# Substitutions at the interface of an antibody Fv with a MaoC-like protein

The surface covered by this antibody Fv consists mostly of loops, in which basic side chains lie alongside exposed backbone and a small nonpolar patch. It belongs to a MaoC-like domain-containing protein from Actinomycetota. All structures and effects on binding described here are computed, not measured.

Target sequence: MSRRTFDSVSVGDTFGPTEVAVERETLVAYANASGDQNPIHQDEAFAKSVGLPDVIAHGMWTMGATSSVLVEWVGDPGAVLDIGTRFTKPVVVPVDGSAVTVTGVVKSADEETRSVLVDLTTVCGEDKVLGRCQARVALA

Starting Fv: VH: QVQLVQSGAEVKKPGASVKVSCKASGYKFIYGESHWVRQAPGQGLEWMGYIRAVYLEIKYNEKFKGKATMTSDTSASTAYMELSSLRSDDTAVYYCAREDDDTYEFDYWGQGTTVTVSS VL: DIVMTQSPSTLSASVGDRVTITCKASQSIDYYLAWYQQKPGKAPKLLISDASKLESGVPSRFSGSGSGTEFTLTISSLQPDDFATYFCQQDYTQYYTFGQGTKLEIK

Here is the predicted structure of the unmutated complex.
């Protein structure tokens, strides 16, 4: 895979929307891999008892799904210099499953460093699940 | 209607601790982010930190690490802030505030809790 | 830390005056700035979000403008209820900082 070239990108360029599915099995697999066994991710009755509508994805799963869409666009995970966000509304995962949808926009470009700032929008239905998600990406 | 009701004023001696509570109503506390802001007498506002209940995410202003401990009790819809090893310069009004999910400003505030530290 | 500097520190004005309060950031914060009003003995009240977005229930005589490093709060026709201390606040980073405040006094 080759890294996207700086000269091929303009401010205002977009990518996505890209859907990333999440199911109850996804949450179990993530809990096992990460070691985060908080029952709000796997136990529907417990999640409802603490005021959630259902079980929720791990916040870091949502960040991972978002960054994977960015990595697909750039073609090189090593190109991502920095990524930051605020966690906002949770990704609620009913028994039928759910998804997040990721869209990216090139916000600015720096010719000296050949890098771009990308604004990332991640939603679950109508809920914005990451706030002010932005990455700096080194291009070829 | 969103409402934040804080515990009453406290008078403490140096070296003591105090725990201030902030009871929320009118929104789902589990989704909320509770912030603490202090105002020393005649001074401006100073952000101390937050706790986001759903992820148990806590962030402190570096100035208050080791001084302040923030916790929450989701079943009681209540945020807490404990100040330890009190000194006279900890005398202030302490506010809790809710952050708006869209704009990240503090759209609702508690009435404030006056903590007075005197020998 | 992003330092927020307000001017003036104190402003004397009469009912009906147009007043402007300035807030400068030590670095660009895009439009991520809020304005608060605080009356003695009361909690702050949010007036303006995102530099220019008027909060629900705030009188239309209040307005905000600016981006980058310089921002203004304007009251087009001062009313008796407007005498208070005003604070700006950046939320560009999750290390929130406030301006030192501007006390608006009756002349």
């Amino acid at each position: 895979m080759s890294r996207r070239t700086f000269d091929s990108v303009s401010v205002g360029d977009t990518f996505g929307p890209t859907e990333v599915a999440v199911e109850r099995e996804t949450l179990v697999a993530y809990a096992n891999a990460s070691g985060d066994q908080n029952p709000i991710h796997q136990d529907e009755a417990f999640a409802k008892s603490v005021g959630l509508p259902d079980v929720i994805a791990h916040g870091m799963w949502t960040m991972g799904a978002t960054s994977s869409v960015l990595v697909e666009w750039v073609g090189d995970p090593g190109a991502v210099l920095d990524i930051g966000t605020r966690f906002t509304k949770p990704v609620v995962v009913p028994v039928d499953g759910s998804a997040v949808t990721v869209t990216g926009v090139v916000k600015s470009a720096d010719e000296e460093t050949r890098s771009v700032l990308v604004d990332l929008t991640t939603v679950c239905g109508e809920d914005k699940v990451l706030g002010r998600c932005q990455a700096r990406v080194a291009l070829a | 209607q969103v409402q934040l009701v804080q515990s009453g004023a406290e008078v403490k001696k140096p070296g003591a601790s105090v725990k201030v509570s902030c009871k929320a109503s009118g929104y789902k506390f589990i989704y909320g982010e509770s912030h603490w802001v202090r105002q020393a007498p005649g001074q401006g506002l100073e952000w101390m930190g937050y706790i986001r209940a759903v992820y148990l995410e806590i962030k402190y202003n570096e100035k208050f690490k080791g001084k302040a401990t923030m916790t929450s009790d989701t079943s009681a819809s209540t945020a807490y802030m404990e100040l330890s090893s009190l000194r006279s310069d900890d005398t202030a009004v302490y506010y809790c505030a809710r952050e708006d999910d869209d704009t990240y400003e503090f759209d609702y505030w508690g009435q404030g809790t006056t903590v007075t530290v005197s020998s | 830390d992003i330092v927020m500097t307000q001017s003036p520190s104190t402003l004397s004005a009469s009912v009906g005056d147009r007043v402007t309060i300035t807030c400068k950031a030590s670095q660009s914060i895009d439009y991520y700035l809020a304005w608060y009003q605080q009356k003695p003995g009361k909690a702050p009240k949010l007036l303006i979000s995102d530099a220019s977005k008027l909060e629900s229930g705030v009188p239309s005589r209040f307005s905000g403008s600016g981006s980058g490093t310089e921002f203004t709060l304007t009251i087009s026709s001062l009313q008796p209820d407007d005498f208070a201390t005003y604070f700006c606040q950046q939320d560009y980073t999750q290390y929130y900082t406030f301006g030192q405040g501007t006390k608006l006094e009756i002349k």

Numbering is sequential along each chain. Binder residues are prefixed VH or VL, and residues without a prefix belong to the target.

In the starting complex, VH CDR-H1 and CDR-H2 meet the target around G51, L52, F87 and P90, while CDR-H3 and the VL loops gather around R86 and R132. Each design is made from, and compared with, the best so far, called the current lead.

## The nonpolar patch and the arginine pair

The complex between the target and the VH K28Y/V54L variant is predicted to be less tight than the starting complex. VH K28 hydrogen-bonds to the backbone of G51, which the tyrosine only grazes. The larger leucine at VH 54 lies against I56 and P90, giving up the valine's contact with L52. Either loss could outweigh the new packing, and the starting Fv remains the current lead.

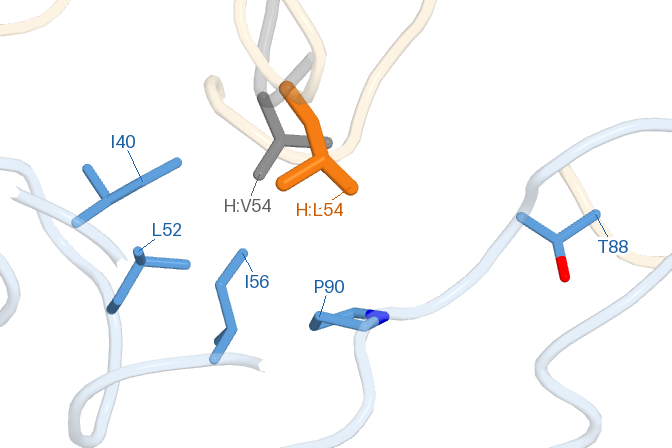
VH V54L, with the old side chain in gray, the new one in orange and target residues, including L52, I56 and P90, in blue. Only one of the repeated predictions is pictured each time, with dashes for its possible hydrogen bonds; the text follows the consensus of the predictions, so the two can differ.

Versus the current lead, VH Y55W/VL D91N is predicted to bind better. The tryptophan keeps the tyrosine's contacts with G59 and F87, extends to I56 and P90, and hydrogen-bonds to the T88 backbone as VH R52 loses its bond there. VL N91 retains backbone hydrogen bonds to R86 and R132 and replaces the salt bridge to R132 with a hydrogen bond. Broader packing, the neutral amide or both may be responsible. Both substitutions are carried forward.

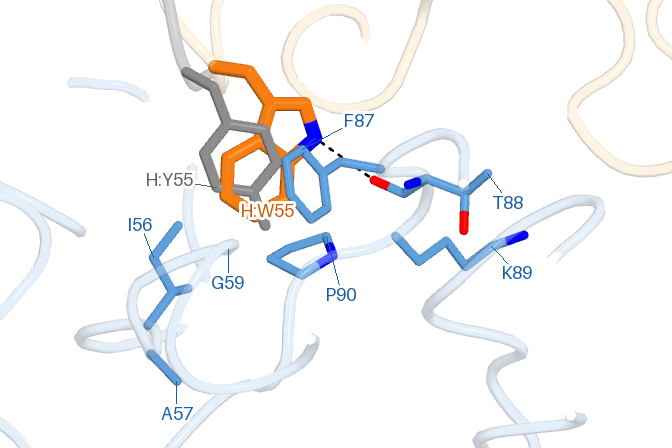
VH Y55W among target residues I56, G59, F87, T88 and P90.

## CDR-H3 and VL around R86 and R132

Introduced into the binder, VH D101E/D102W/Y104N gives a predicted affinity that is severely compromised. VH Y104 rests against R86, T88 and R132, whereas the short asparagine scarcely reaches the arginines. VH E101 touches T88 but gives up the salt bridge to K89, and VL N91 loses its backbone bond to R86. New packing of VH W102 on K128 and a salt bridge from VH E33 to R86 evidently do not compensate.

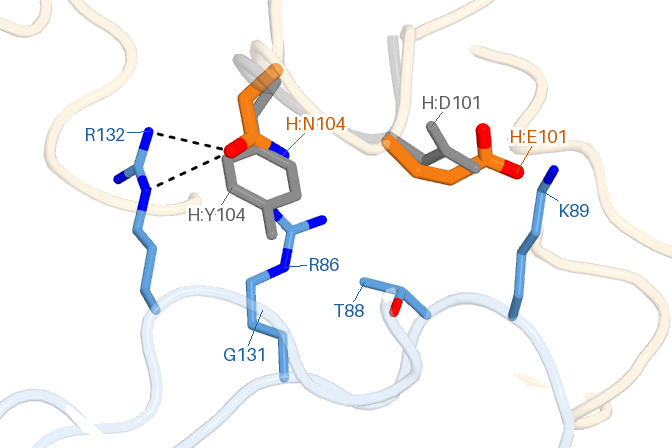
VH Y104N and VH D101E beside target R86, T88, K89 and R132.

The VH E99R/VL D50L variant is predicted to bind about as tightly as the current lead, which is retained. In that lead, VH E99 only skims R86, as VL D50 does R132. The new arginine brings positive charge close to R86, and the leucine makes no lasting contact. VH R52 and VH D101 gain packing on T88 but lose their respective bonds to F87 and K89. The contacts do not explain why these changes cost so little.

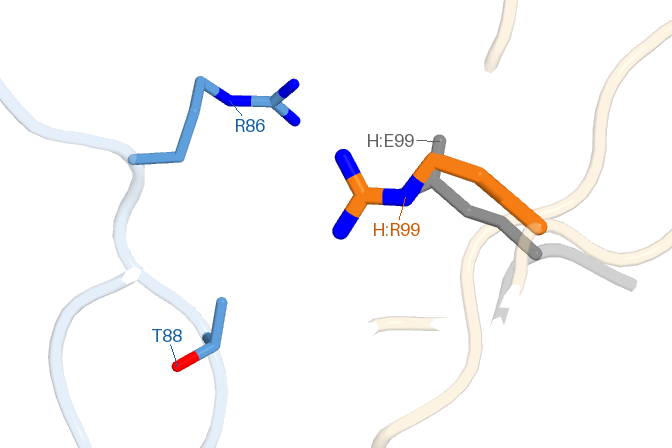
VH E99R next to target R86 and T88.

Versus the current lead, VH D101E with VL N91H/Y96P is computed to bind worse. The glutamate preserves the salt bridge to K89, and the histidine reproduces the asparagine's hydrogen bonds. Proline at VL 96, however, lacks the hydroxyl of tyrosine, and the hydrogen bond to R86 disappears. This is the likeliest cause, although it is not tested alone.

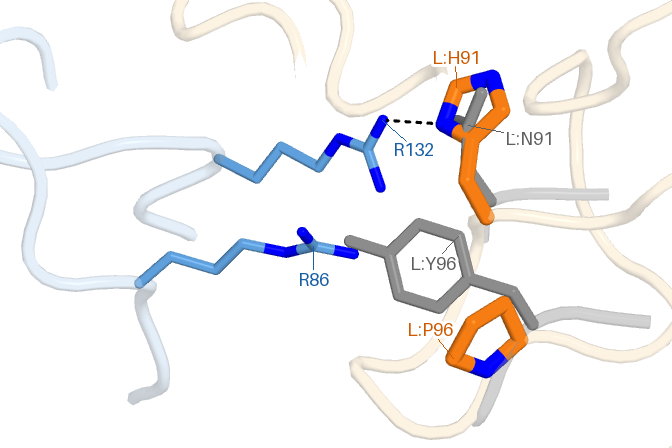
VL N91H/Y96P with target R86 and R132.

Introducing VH T103E with VL Y32R/N91D sharply lowers the predicted affinity. The backbone hydrogen bond from VH 103 to R132 is lost, and the VL Y32 ring that lay against R132 gives way to a like charge. Aspartate at VL 91 keeps only the backbone bond to R132, without recovering its original salt bridge. Together, the substitutions appear to dismantle the site that holds this arginine.

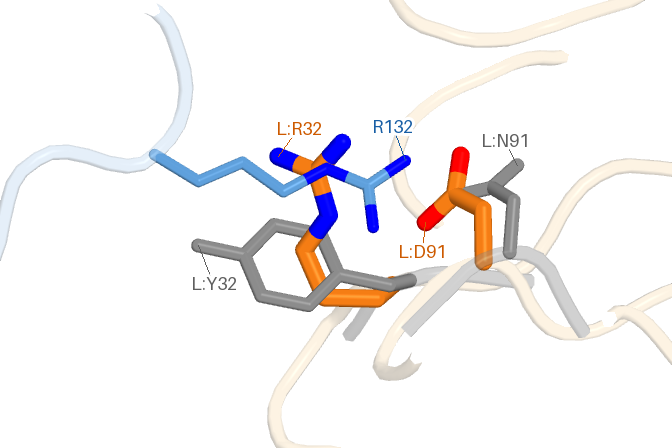
VL Y32R/N91D around target R132.

## The rim and the aromatic contacts

The complex with the VH I30L/L56D/D102K variant is predicted to be far weaker than that with the current lead. VH L30 covers G51 and L52 as the isoleucine does, VH 56 stays marginal to N38, and VH 102 loses a faint contact with K128. Lysine there may be repelled by K128, and VH W55 loses its bond to the T88 backbone, but these modest changes do not fully explain so large an effect.

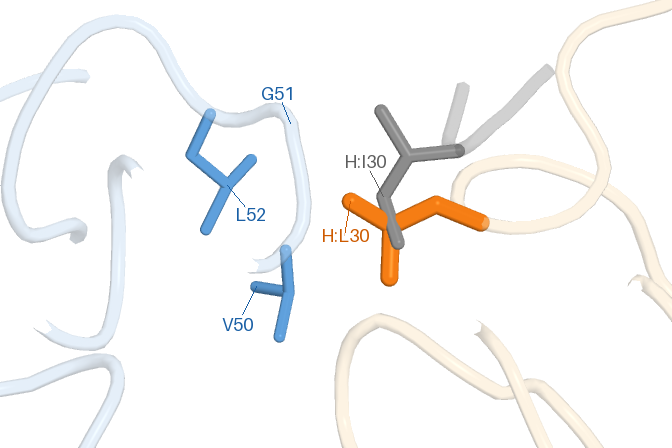
VH I30L against target V50, G51 and L52.

Relative to the current lead, VH Y104Q/VL Y32Q is expected to bind worse. Both glutamines still touch R132, but VH 104 no longer covers R86 and T88. VL N91 loses its backbone bond to R86 and its side-chain bond to R132. Flat rings may position the arginines for their other partners better than flexible amides do.

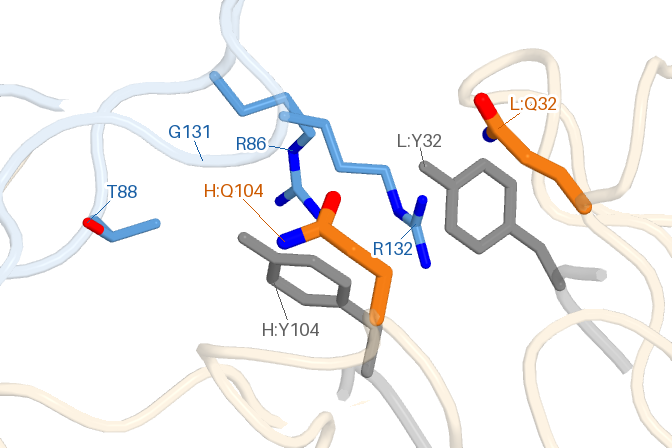
VH Y104Q and VL Y32Q near target R86, T88 and R132.

Placed in the binder, VH L56E/VL Q94Y gives a greatly reduced computed affinity. VH 56 loses its slight contact with N38, while the tyrosine lies against R86 as the glutamine does. Elsewhere, VH I30 leaves G51, VH Y31 leaves L52, and VL N91 loses its backbone bond to R86. Such scattered losses suggest a shift of the whole Fv, which either substitution might cause.

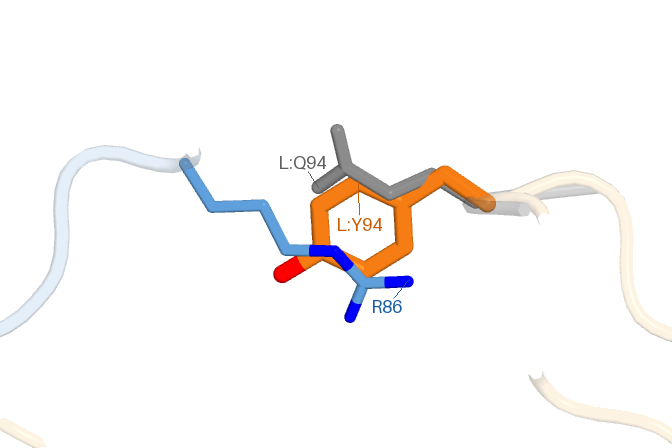
VL Q94Y beside target R86.

## The R86–P90 loop and its neighbors

The VH R52I/Y104W variant is predicted to bind far less tightly than the current lead. An isoleucine side chain cannot replace the hydrogen bond from VH R52 to the F87 backbone. The tryptophan still meets R86 and R132 but not T88, and the VL N91 backbone bond to R86 is again missing. The lost hydrogen-bond donor and the bulkier ring may both contribute.

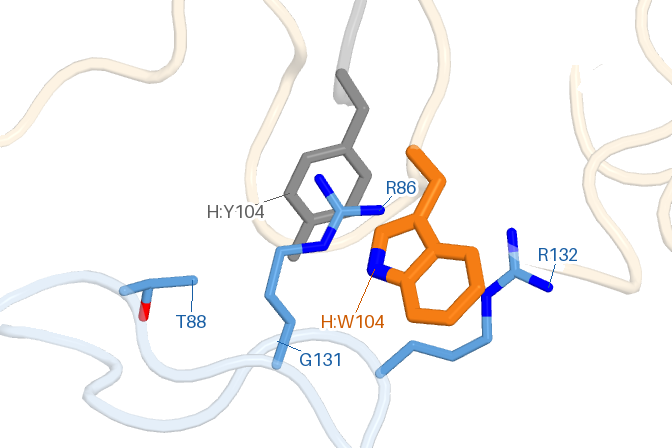
VH Y104W with target R86, T88, G131 and R132.

Versus the current lead, VH R52N/D101A/Y104D is modelled as binding worse. VH N52 is apparently too short to bond to the F87 backbone, and VH A101 touches T88 and K89 without a salt bridge. VH D104 and VH E33 both form salt bridges with R86, yet this added charge pairing seems insufficient to offset the missing ring and the other lost bonds.

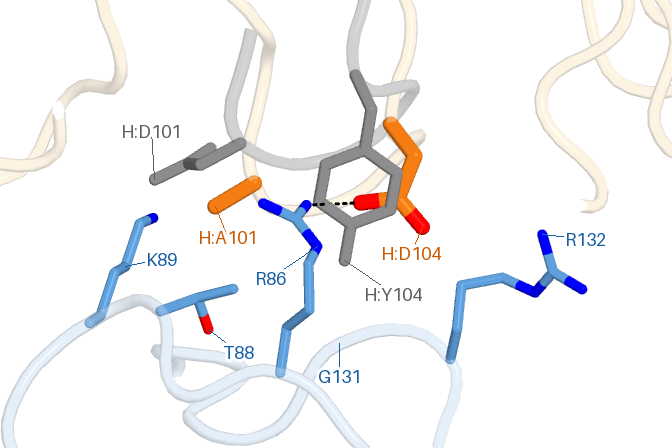
VH D101A/Y104D alongside target R86, T88, K89 and R132.

Introduced together, VH I30Y/D101K and VL Q94E compromise the predicted affinity. VH Y30 adds P53 to the contacts with G51 and L52, and VL E94 stays against R86 without forming a salt bridge. Lysine at VH 101 packs against T88 and K89 but cannot pair with the latter's charge, and VH R52 loses its bond to F87. These polar losses probably outweigh the extra packing.

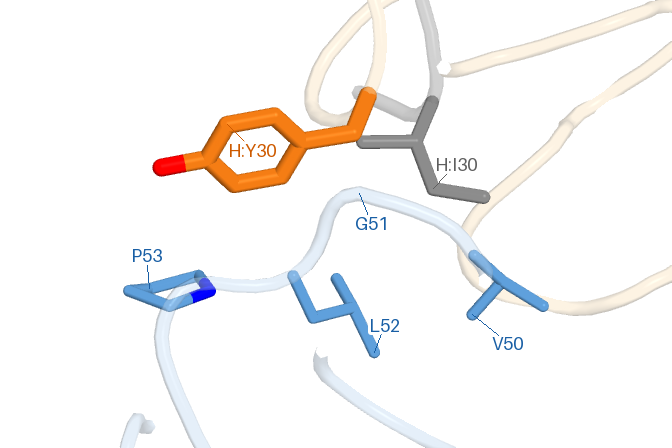
VH I30Y next to target G51, L52 and P53.

The complex between the target and the VH E33Q/W55S/Y104F variant is predicted to be tighter than that of the current lead. Phenylalanine preserves the packing on R86, T88 and R132, so the tyrosine hydroxyl appears dispensable. VH 33 has no stable target contact before or after. Serine gives up all the tryptophan's contacts, but VH R52 now lies against F87 and regains its bond to the T88 backbone, perhaps because it has more room. No single substitution can be credited, and all three enter the new current lead.

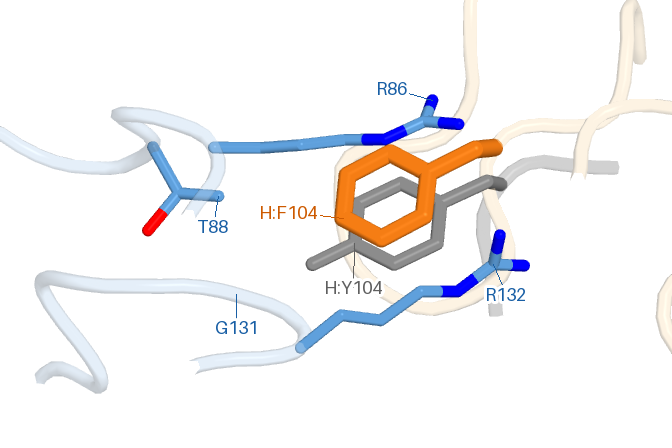
VH Y104F with target R86, T88, G131 and R132.

Against this lead, VH R52F with VL L33V/Q94E is predicted to bind worse. Phenylalanine only brushes F87 and T88 and cannot make the arginine's hydrogen bonds to their backbone. VL 33 remains out of contact, and VL E94 keeps the packing on R86, which makes the loss of VH R52 the most plausible cause.

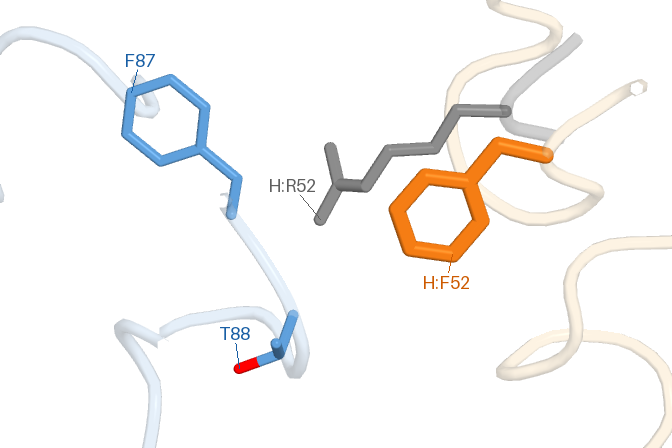
VH R52F facing target F87 and T88.

Introducing VH Y31I/E99Y with VL Q94D gives a much lower expected affinity. Isoleucine keeps the contact with P90 but no longer spans to L52. VH E99, which forms a salt bridge with R86 in this lead, is replaced by a neutral hydrogen-bonding partner, and the short VL D94 hardly reaches R86. The nonpolar patch and the R86 site thus seem to be weakened together.

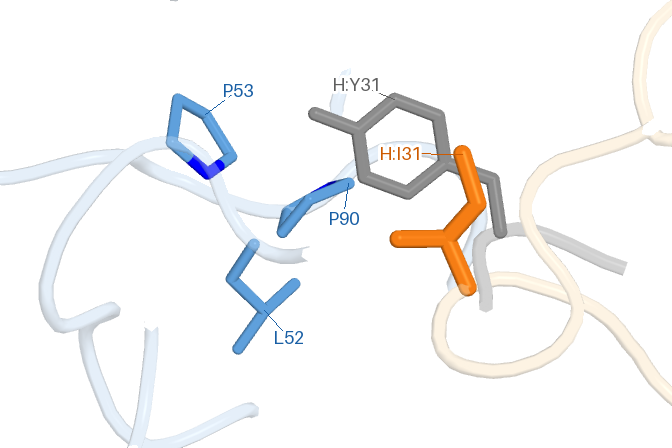
VH Y31I near target L52, P53 and P90.

The VH R52Y/VL N91Q variant is computed to bind far less tightly than the current lead. Tyrosine bonds to the T88 backbone but loses the arginine's hold on F87. Glutamine keeps the backbone bonds of VL 91 but not the side-chain bond to R132, possibly because its amide sits too far out. VH Y31 also leaves L52, and a new salt bridge from VH D102 to K128 does not appear to compensate.

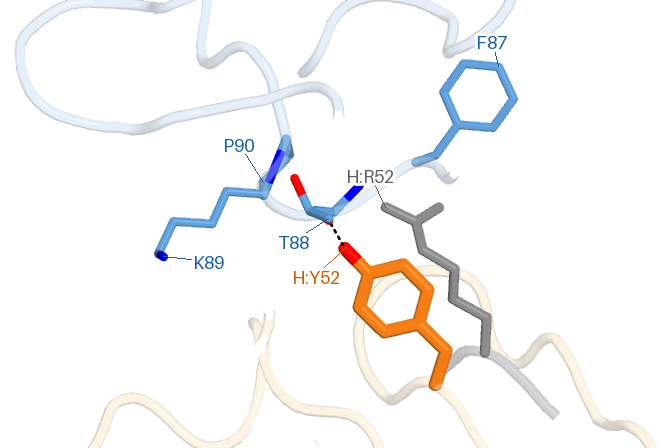
VH R52Y along target F87, T88, K89 and P90.

Versus the current lead, VH Y31G/D101A is predicted to bind much worse. Glycine removes the ring that spans L52 and P90, and alanine removes the salt bridge to K89, leaving only glancing contacts at both positions. Either truncation could account for much of the effect, and neither is kept.

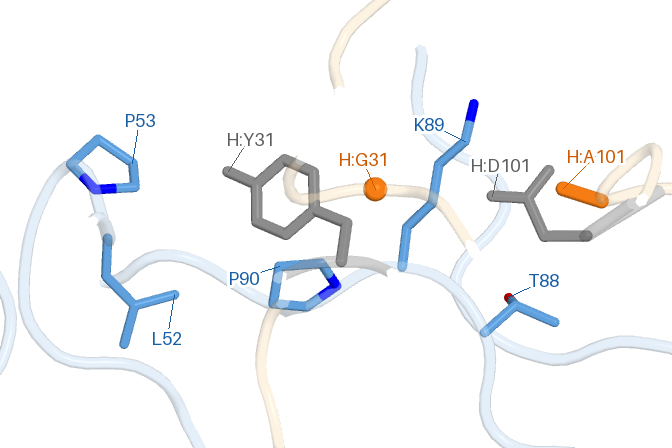
VH Y31G/D101A with target L52, T88, K89 and P90.

## The interface as a whole

The best design overall carries VH E33Q/Y55S/Y104F and VL D91N relative to the starting Fv. It is predicted to bind far better than the start, and its interface is modelled with confidence.

Final Fv: VH: QVQLVQSGAEVKKPGASVKVSCKASGYKFIYGQSHWVRQAPGQGLEWMGYIRAVSLEIKYNEKFKGKATMTSDTSASTAYMELSSLRSDDTAVYYCAREDDDTFEFDYWGQGTTVTVSS VL: DIVMTQSPSTLSASVGDRVTITCKASQSIDYYLAWYQQKPGKAPKLLISDASKLESGVPSRFSGSGSGTEFTLTISSLQPDDFATYFCQQNYTQYYTFGQGTKLEIK

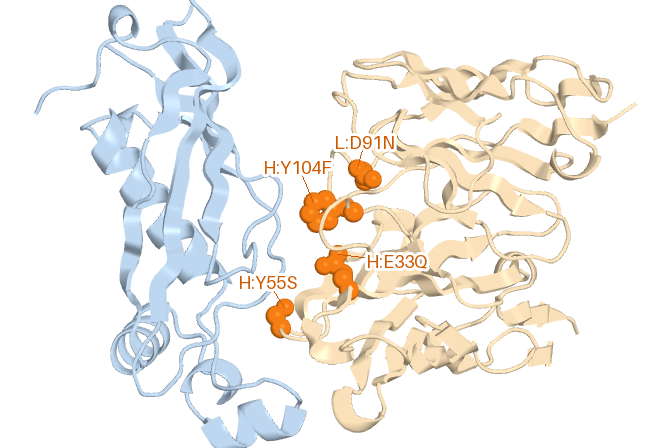
The whole final complex, with the target in pale blue, the binder in pale orange and side chains that differ from the start as orange spheres.

Because every design combines substitutions, preferences at single positions are inferences. The predictions favor a binder that encloses R86 and R132 with rings and hydrogen bonds: phenylalanine or tyrosine at VH 104, tyrosines at VL 32 and VL 96, asparagine at VL 91 and glutamine at VL 94, supported by the backbones of VH T103 and VL T93. VH E99 adds a salt bridge to R86, although one design tolerates its reversal.

Along the rest of the surface, they favor arginine at VH 52 to bond to the F87 and T88 backbone, an acidic residue at VH 101 for K89, and VH I30 and VH Y31 to cover G51, L52 and P90. VH 55 need not be large when VH R52 engages that backbone. The predictions argue against positive charge beside R132 or K89, small polar residues at VH 104, shortening VH Y31 and replacing VH R52, even when such changes come with new packing or salt bridges elsewhere.